Engineer: The target is the FeMo cofactor biosynthesis protein NifB from Bacillota, possibly a single domain of it: MRIAFATLGQDRIDAHFGEAPAFATYDVTPDNVRFIGMIYLPEQFAEDDKVESRAEMLRECAVVYCTQIGGPAAARLIQQNIHPLKVSEGTSIEGELQRFQTMLKGNPPPWLRKRLAEERESNDKQGG

The starting design is a 64-residue minibinder: SLDEAIDVAAELFDRQGAITLLLIAVSEGEDPETIRRMIERARKHLRPEELEKALKEGERQANQ

A model of the two together, with the target as the first chain:
């Protein structure tokens, strides 16, 4: 499961979705957390292009954490099957990853189970 | 429109999708008429207690 965090470049979730200079990305399983890398955003996008560009760059992510996100931007992420989550500014990325792992070990929400099932169905159809 | 996006959110993320989008819209201070239309659409997907909880949490976050 790939997760992105809107960040000013440190270990904190401390950026608005539309203003973040970077997203830190991780692959998370119940037993492992692996840092994938930083996604840095180009500085020269128009306002409308910023949301679309960010959504495209995050297309492999299931979840995006940020401190703020406007309704239209949230709707755009949702349309691309990306779940936006707001957290308090300065929330620890490491702490949130541990909470996400705990949820995965326990009883993940239906939308997350549904996404995993859809990914398996997509792979099976490629075999046909 | 944001109210139409509630239906897409529920399709892709079940009830949690509608909850998340409504919560974000309320917490970010979207216009009251838009919120009213989003609530109306959310009633198709959410139980009254889920809807009330999303609105209360959105209002709580808006006041922080």
């Amino acid at each position: 499961m790939r997760i992105a965090f809107a960040t000013l470049g440190q270990d904190r979730i401390d950026a608005h979705f539309g203003e973040a200079p970077a997203f830190a990305t991780y692959d998370v399983t119940p037993d492992n957390v692996r840092f994938i890398g930083m996604i840095y955003l180009p500085e020269q996008f128009a306002e409308d292009d910023k949301v679309e560009s960010r959504a495209e760059m995050l297309r492999e992510c299931a979840v995006v954490y940020c401190t703020q996100i406007g309704g239209p931007a949230a709707a755009r992420l949702i349309q691309q099957n990306i779940h936006p989550l707001k957290v308090s500014e300065g929330t620890s990325i490491e702490g949130e990853l541990q909470r996400f792992q705990t949820m995965l070990k326990g009883n993940p929400p239906p939308w997350l189970r549904k996404r995993l099932a859809e990914e398996r169905e997509s792979n099976d159809k490629q075999g046909g | 429109s944001l109210d139409e996006a509630i239906d897409v959110a529920a399709e892709l993320f079940d009830r949690q999708g509608a909850i998340t989008l409504l919560l974000i819209a309320v917490s970010e201070g979207e216009d009251p008429e838009t919120i009213r239309r989003m609530i109306e659409r959310a009633r198709k997907h959410l139980r009254p207690e889920e809807l009330e909880k999303a609105l209360k949490e959105g209002e709580r976050q808006a006041n922080q």

Where does it sit?

Analyst: Its first two helices cover the target's I69 to K86, a stretch running from a loop through a helix into a strand, and also reach the target's W111. Much of this surface is nonpolar, with K86 supplying a positive charge. These structures, like every gain, loss or neutral effect we discuss, are computed estimates rather than measurements.

Engineer: The binder's loop residue E30 hydrogen-bonds to the backbone of the target's G71. Is E30V predicted to be beneficial, detrimental or neutral?

Analyst: Strongly detrimental. No reliable bound arrangement emerges. Valine's side chain cannot hydrogen-bond, and its branched shape may also suit the loop poorly.

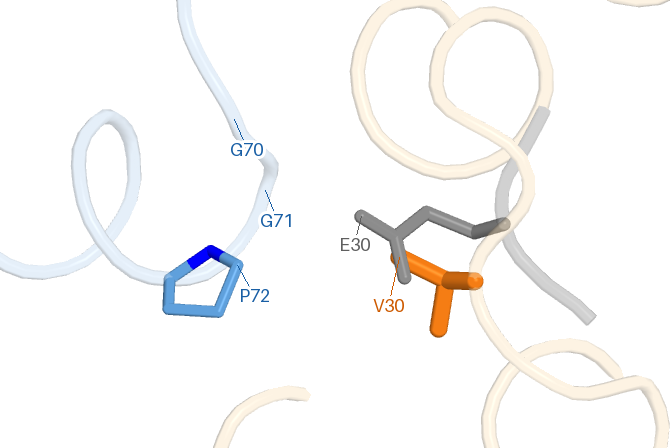
E30V is shown near the target's G70, G71 and P72, with the old side chain gray, the new one orange and target residues blue. Only one of the repeated predictions is pictured each time, with dashes for its possible hydrogen bonds; some don't hold up in repeat predictions, and the text doesn't count them.

Engineer: E30N puts an amide at that same G71 contact. Is complex formation favoured or disfavoured?

Analyst: Heavily disfavoured in the prediction. N30 only grazes the target's G71 and P72, and binder T20 loses its hydrogen bond to target H83. Both replacements shorten the side chain and remove its charge, so either property may matter.

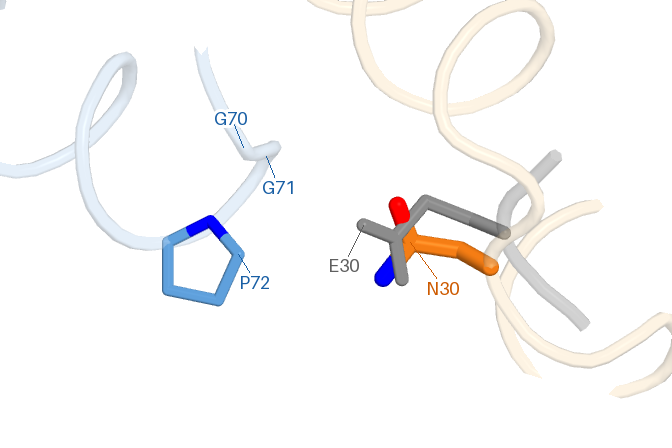
E30N is shown beside the target's G70, G71 and P72.

Engineer: F13, in the binder's first helix, nestles among the target's I78, N81, I82, H83 and W111. Is F13Y likely to strengthen binding?

Analyst: No, it is predicted to weaken it greatly. Y13 keeps only N81, and the interface rearranges: binder A9 leaves target I78 and T20 loses its bond to H83, while new contacts form, including binder Q16 against target P110. The pocket apparently cannot accommodate the added hydroxyl.

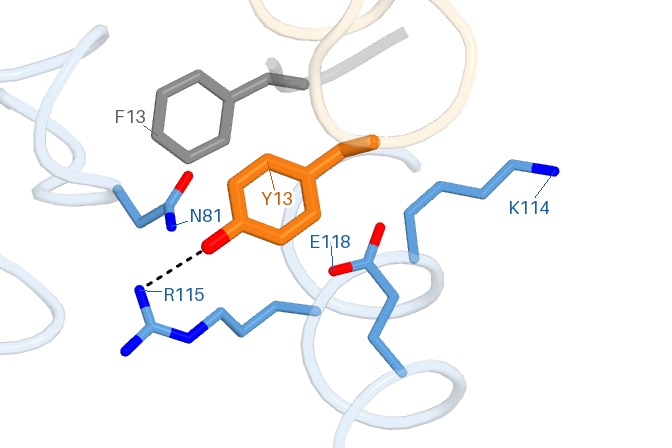
F13Y is shown with the target's N81, K114, R115 and E118, the old binder laid onto the new pose.

Engineer: The binder's L2, at the start of that helix, rests on the target's G71 and P72. Should L2K be considered a downgrade?

Analyst: Yes, a large predicted downgrade, with no dependable placement on the target. Glycine and proline offer a small, uncharged surface that probably gives lysine's charge no partner.

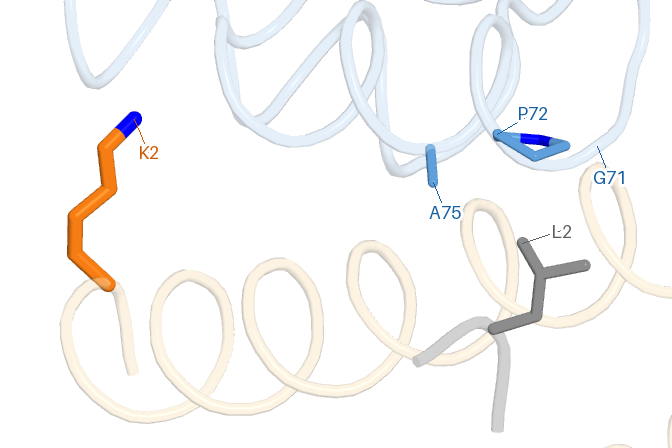
L2K is laid onto the earlier design's pose, beside the target's G71, P72 and A75.

Engineer: A5, a turn further along the binder, just brushes the target's A75. Which label fits A5L: beneficial, detrimental or neutral?

Analyst: Detrimental, by a wide computed margin. The mutant has no convincing docked structure. A light contact need not mean spare room, and leucine may push the two helices apart.

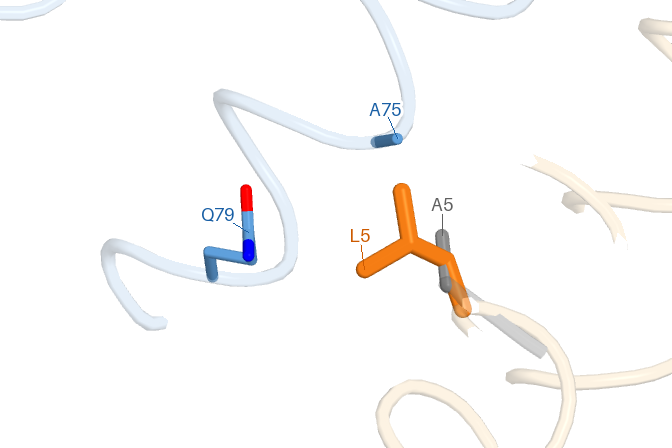
A5L is shown with the target's A75 and Q79.

Engineer: I24, in the binder's second helix, lies against the target's I69, A74, P84 and K86. Does I24D favour or disfavour the complex?

Analyst: It is predicted to disfavour it severely, leaving the binder's position uncertain. Although K86 is nearby, burying a carboxylate among mostly nonpolar groups probably costs more than any charge pairing returns.

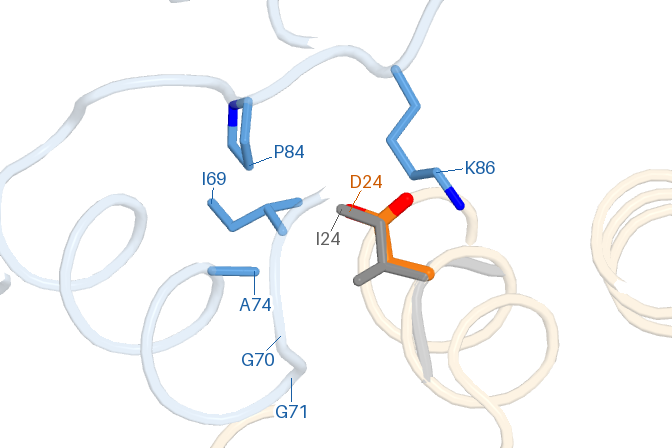
I24D is laid onto the earlier design's pose, among the target's I69, A74, P84 and K86.

Engineer: The binder's E28, also in the second helix, touches the target's I69 and forms a salt bridge with K86. Is E28F likely to tighten binding?

Analyst: No, predicted binding is much weaker. F28 lies against the target's I69 and G70, but this packing seems a poor substitute for the salt bridge.

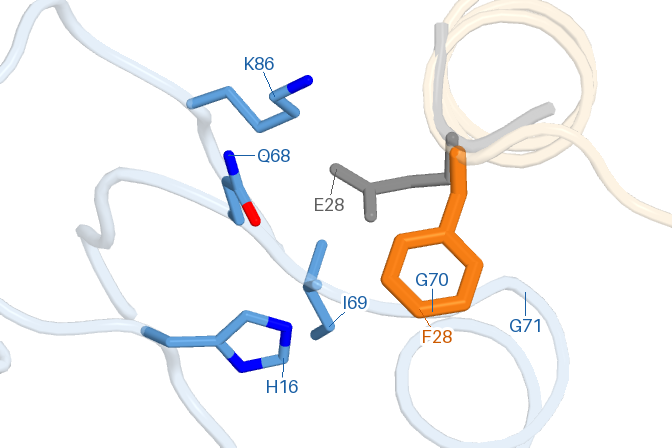
E28F is shown with the target's Q68, I69, G70 and K86.

Engineer: E28K reverses the charge facing the target's K86. Is that a downgrade from the working design, which is still the starting sequence?

Analyst: Yes, a clear predicted downgrade, though milder than E28F. K28 also touches I69 and G70 without the salt bridge. New hydrogen bonds, from binder D14 to the backbone of target W111 and from binder Q61 to K86, may partly compensate.

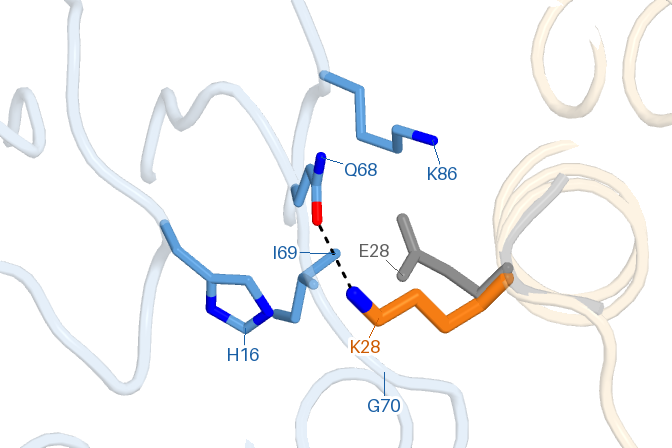
E28K is shown beside the target's Q68, I69, G70 and K86.

Engineer: L21, in the binder's second helix, meets A74, A75 and I78 on the target's helix. Would you label L21F beneficial, detrimental or neutral?

Analyst: Beneficial in the prediction, so it enters the working design. F21 keeps those partners and reaches G71. Elsewhere, binder A5 settles against target A75, binder V8 shifts from Q79 to I78, and binder L12 meets N81, although T20 loses its hydrogen bond to H83. The target's small alanines plausibly leave room for a flat ring, which covers them better than leucine does.

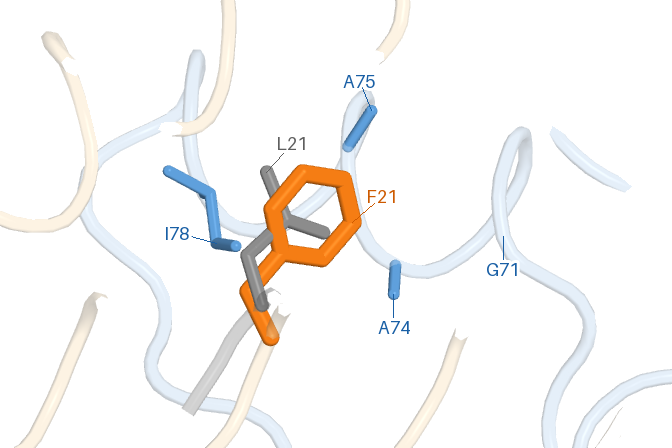
L21F is shown with the target's G71, A74, A75 and I78.

Engineer: With F21 in place, I24S puts a small polar residue where the binder's isoleucine meets the target's I69 and P84. Is complex formation favoured or disfavoured?

Analyst: Strongly disfavoured, with no trustworthy complex predicted. Serine is uncharged, so the problem it shares with aspartate is probably the loss of nonpolar bulk.

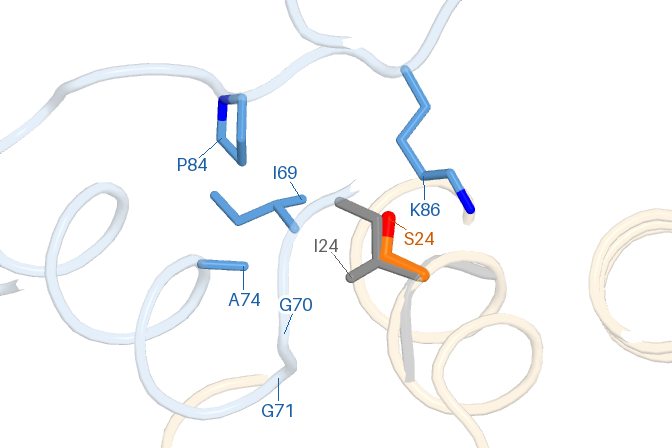
I24S is laid onto the earlier design's pose, among the target's I69, A74, P84 and K86.

Engineer: The binder's F21 now covers the target's G71, A74, A75 and I78. Is F21W likely to strengthen binding?

Analyst: No, a steep drop is predicted, and the binder finds no definite seat. Tryptophan's double ring may exceed the space between the helices.

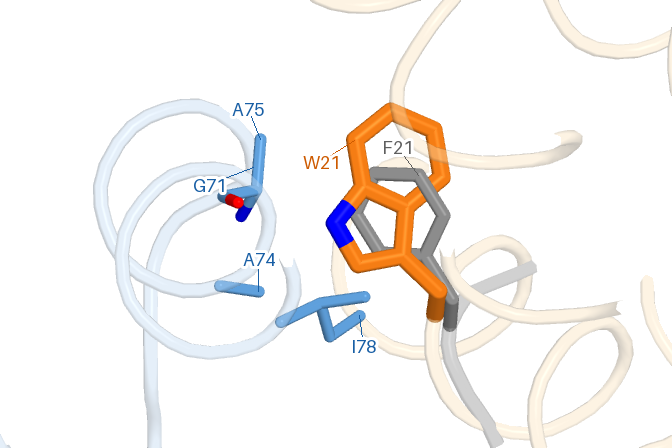
F21W is shown beside the target's G71, A74, A75 and I78.

Engineer: In the working design, E28 touches the target's I69 and G70 and still pairs with K86. Should E28W count as a downgrade?

Analyst: Yes, a major one as modelled, with no reliable geometry to inspect. Like phenylalanine and lysine, tryptophan forfeits the salt bridge, and its bulk may also crowd the target's loop.

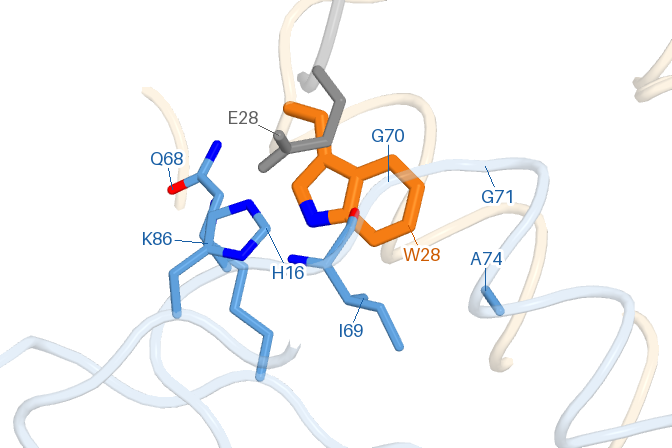
E28W is shown with the target's Q68, I69, G70 and K86.

Engineer: F13L puts an aliphatic side chain where the binder's ring contacts the target's I78, N81, I82, H83 and W111. Is it beneficial, detrimental or neutral?

Analyst: Highly detrimental in the prediction. The bound arrangement is unresolved. Hydrophobicity alone seems insufficient here, perhaps because leucine lacks the ring's reach and flat face.

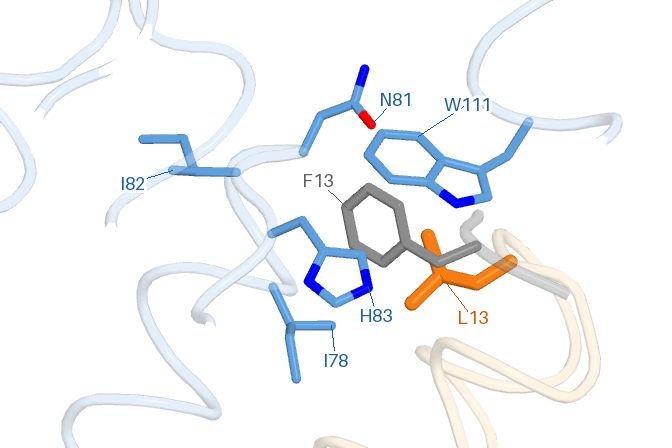
F13L is laid onto the earlier design's pose, with the target's I78, N81, I82, H83 and W111.

Engineer: L2V shortens the binder side chain resting on the target's G71 and P72. Does that favour or disfavour the complex?

Analyst: It is predicted to favour it, and V2 joins F21 in the working design. Valine keeps both contacts and, unlike lysine, stays nonpolar. Binder E30 loses its hydrogen bond to G71, so that bond appears dispensable in this setting. The contacts do not explain the gain.

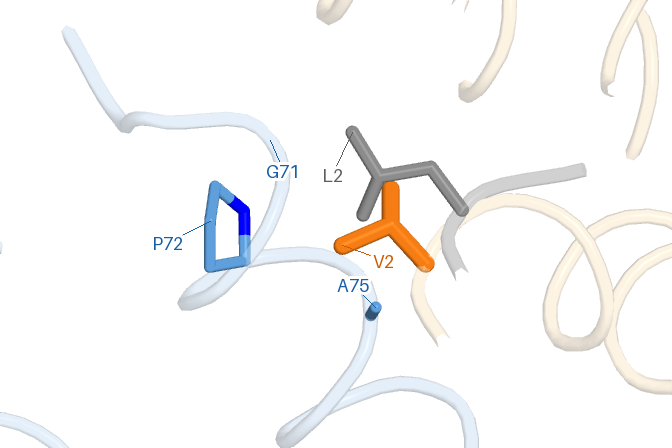
L2V is shown with the target's G71, P72 and A75.

Engineer: The binder's I24 now lies against the target's I69, P84 and K86. Is I24Q likely to improve binding?

Analyst: No, binding is expected to be far weaker, and no credible complex emerges. Glutamine is larger than serine or aspartate, which suggests that size cannot make up for polarity on this patch.

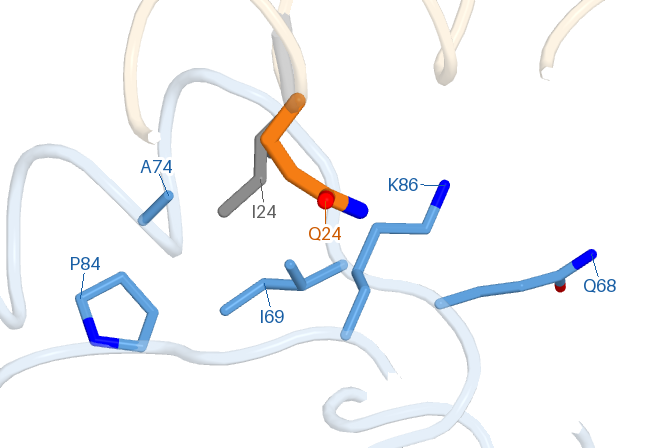
I24Q is laid onto the earlier design's pose, near the target's Q68, I69, A74, P84 and K86.

Engineer: F21V puts a small branched side chain where the binder's ring spans the target's A74, A75 and I78. Is this mutant a downgrade?

Analyst: Yes, a severe predicted downgrade, without a well-defined binding mode. Valine is probably too short to cover the surface that leucine and phenylalanine reach.

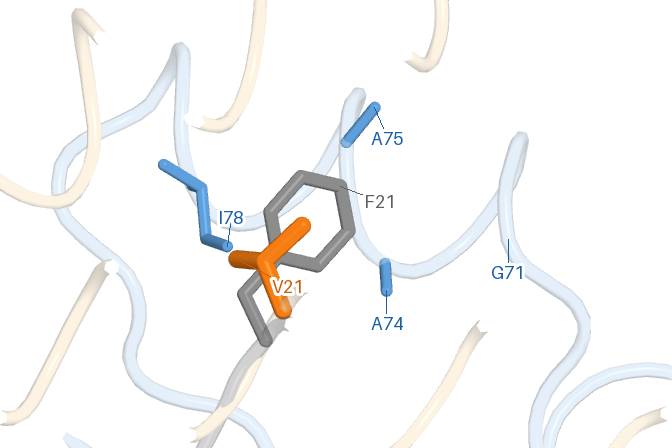
F21V is shown with the target's G71, A74, A75 and I78.

Engineer: V8, in the binder's first helix, currently contacts the target's I78. Is V8F beneficial, detrimental or neutral?

Analyst: Very detrimental, as computed. F8 touches Q79 instead of I78, and binder D14 loses a contact with target P110. The ring may be too large for valine's niche and so settle against a more polar neighbour.

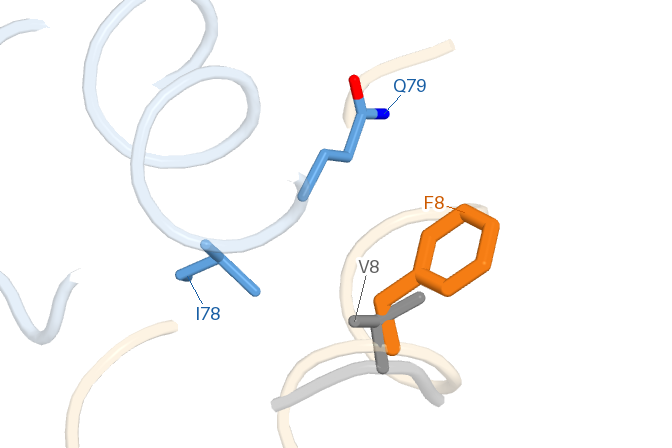
V8F is shown beside the target's I78 and Q79.

Engineer: F13V places valine at the binder position surrounded by the target's I78, N81, I82, H83 and W111. Is complex formation favoured or disfavoured?

Analyst: Sharply disfavoured in the prediction, and the binder cannot be placed with any certainty. Valine presumably leaves even more of the pocket empty than leucine would.

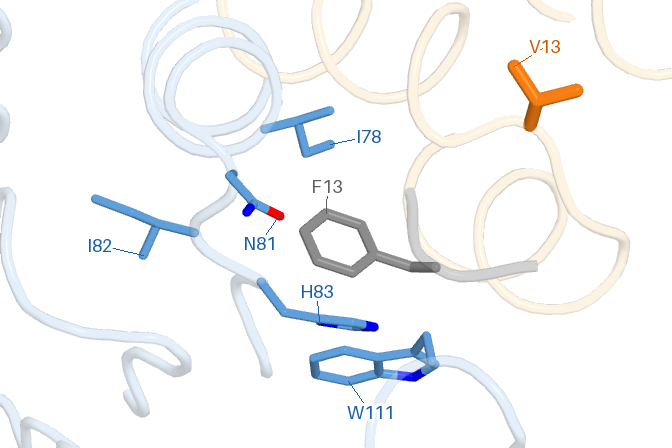
F13V is laid onto the earlier design's pose, among the target's I78, N81, I82, H83 and W111.

Engineer: Which design comes out best overall?

Analyst: The L2V/L21F mutant, which is predicted to improve on the start and has a confidently modelled interface: SVDEAIDVAAELFDRQGAITFLLIAVSEGEDPETIRRMIERARKHLRPEELEKALKEGERQANQ

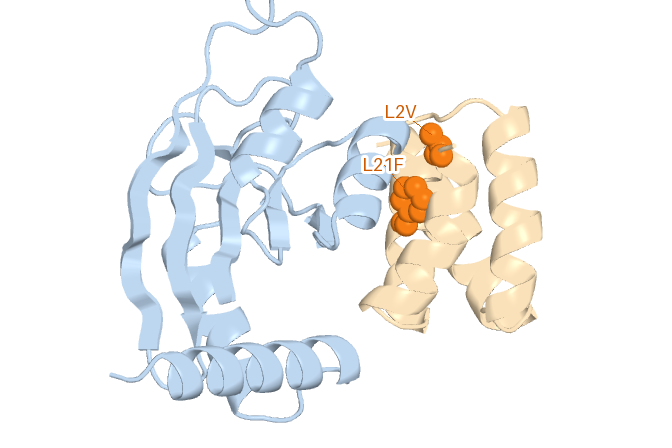
The whole final complex is shown with the target pale blue, the binder pale orange and the side chains from L2V/L21F as orange spheres.

Engineer: What does this target want from a binder?

Analyst: The predictions favour a closely fitted nonpolar core at binder positions 13, 21 and 24. Position 13 prefers phenylalanine in the pocket lined by the target's I78, H83 and W111, over tyrosine, leucine or valine. Position 21 does best with phenylalanine across the target's A74, A75 and I78; leucine comes next, while valine seems too small and tryptophan too large. Position 24 favours isoleucine against the target's I69 and P84 over every polar replacement tried.

Around that core, they favour compact nonpolar side chains on the binder's first helix: V2 on the target's G71 and P72, A5 on A75, and V8 on I78. They also favour glutamate at binder position 28, pairing with the target's K86 alongside a hydrogen bond from binder S27. Glutamate at position 30 fares better than valine or asparagine in the starting design, though its hydrogen bond is absent from the final one. The changes to avoid, on these predictions, are extra bulk at 5 or 8, lysine at 2, polar groups in the core, and loss of the acid facing K86.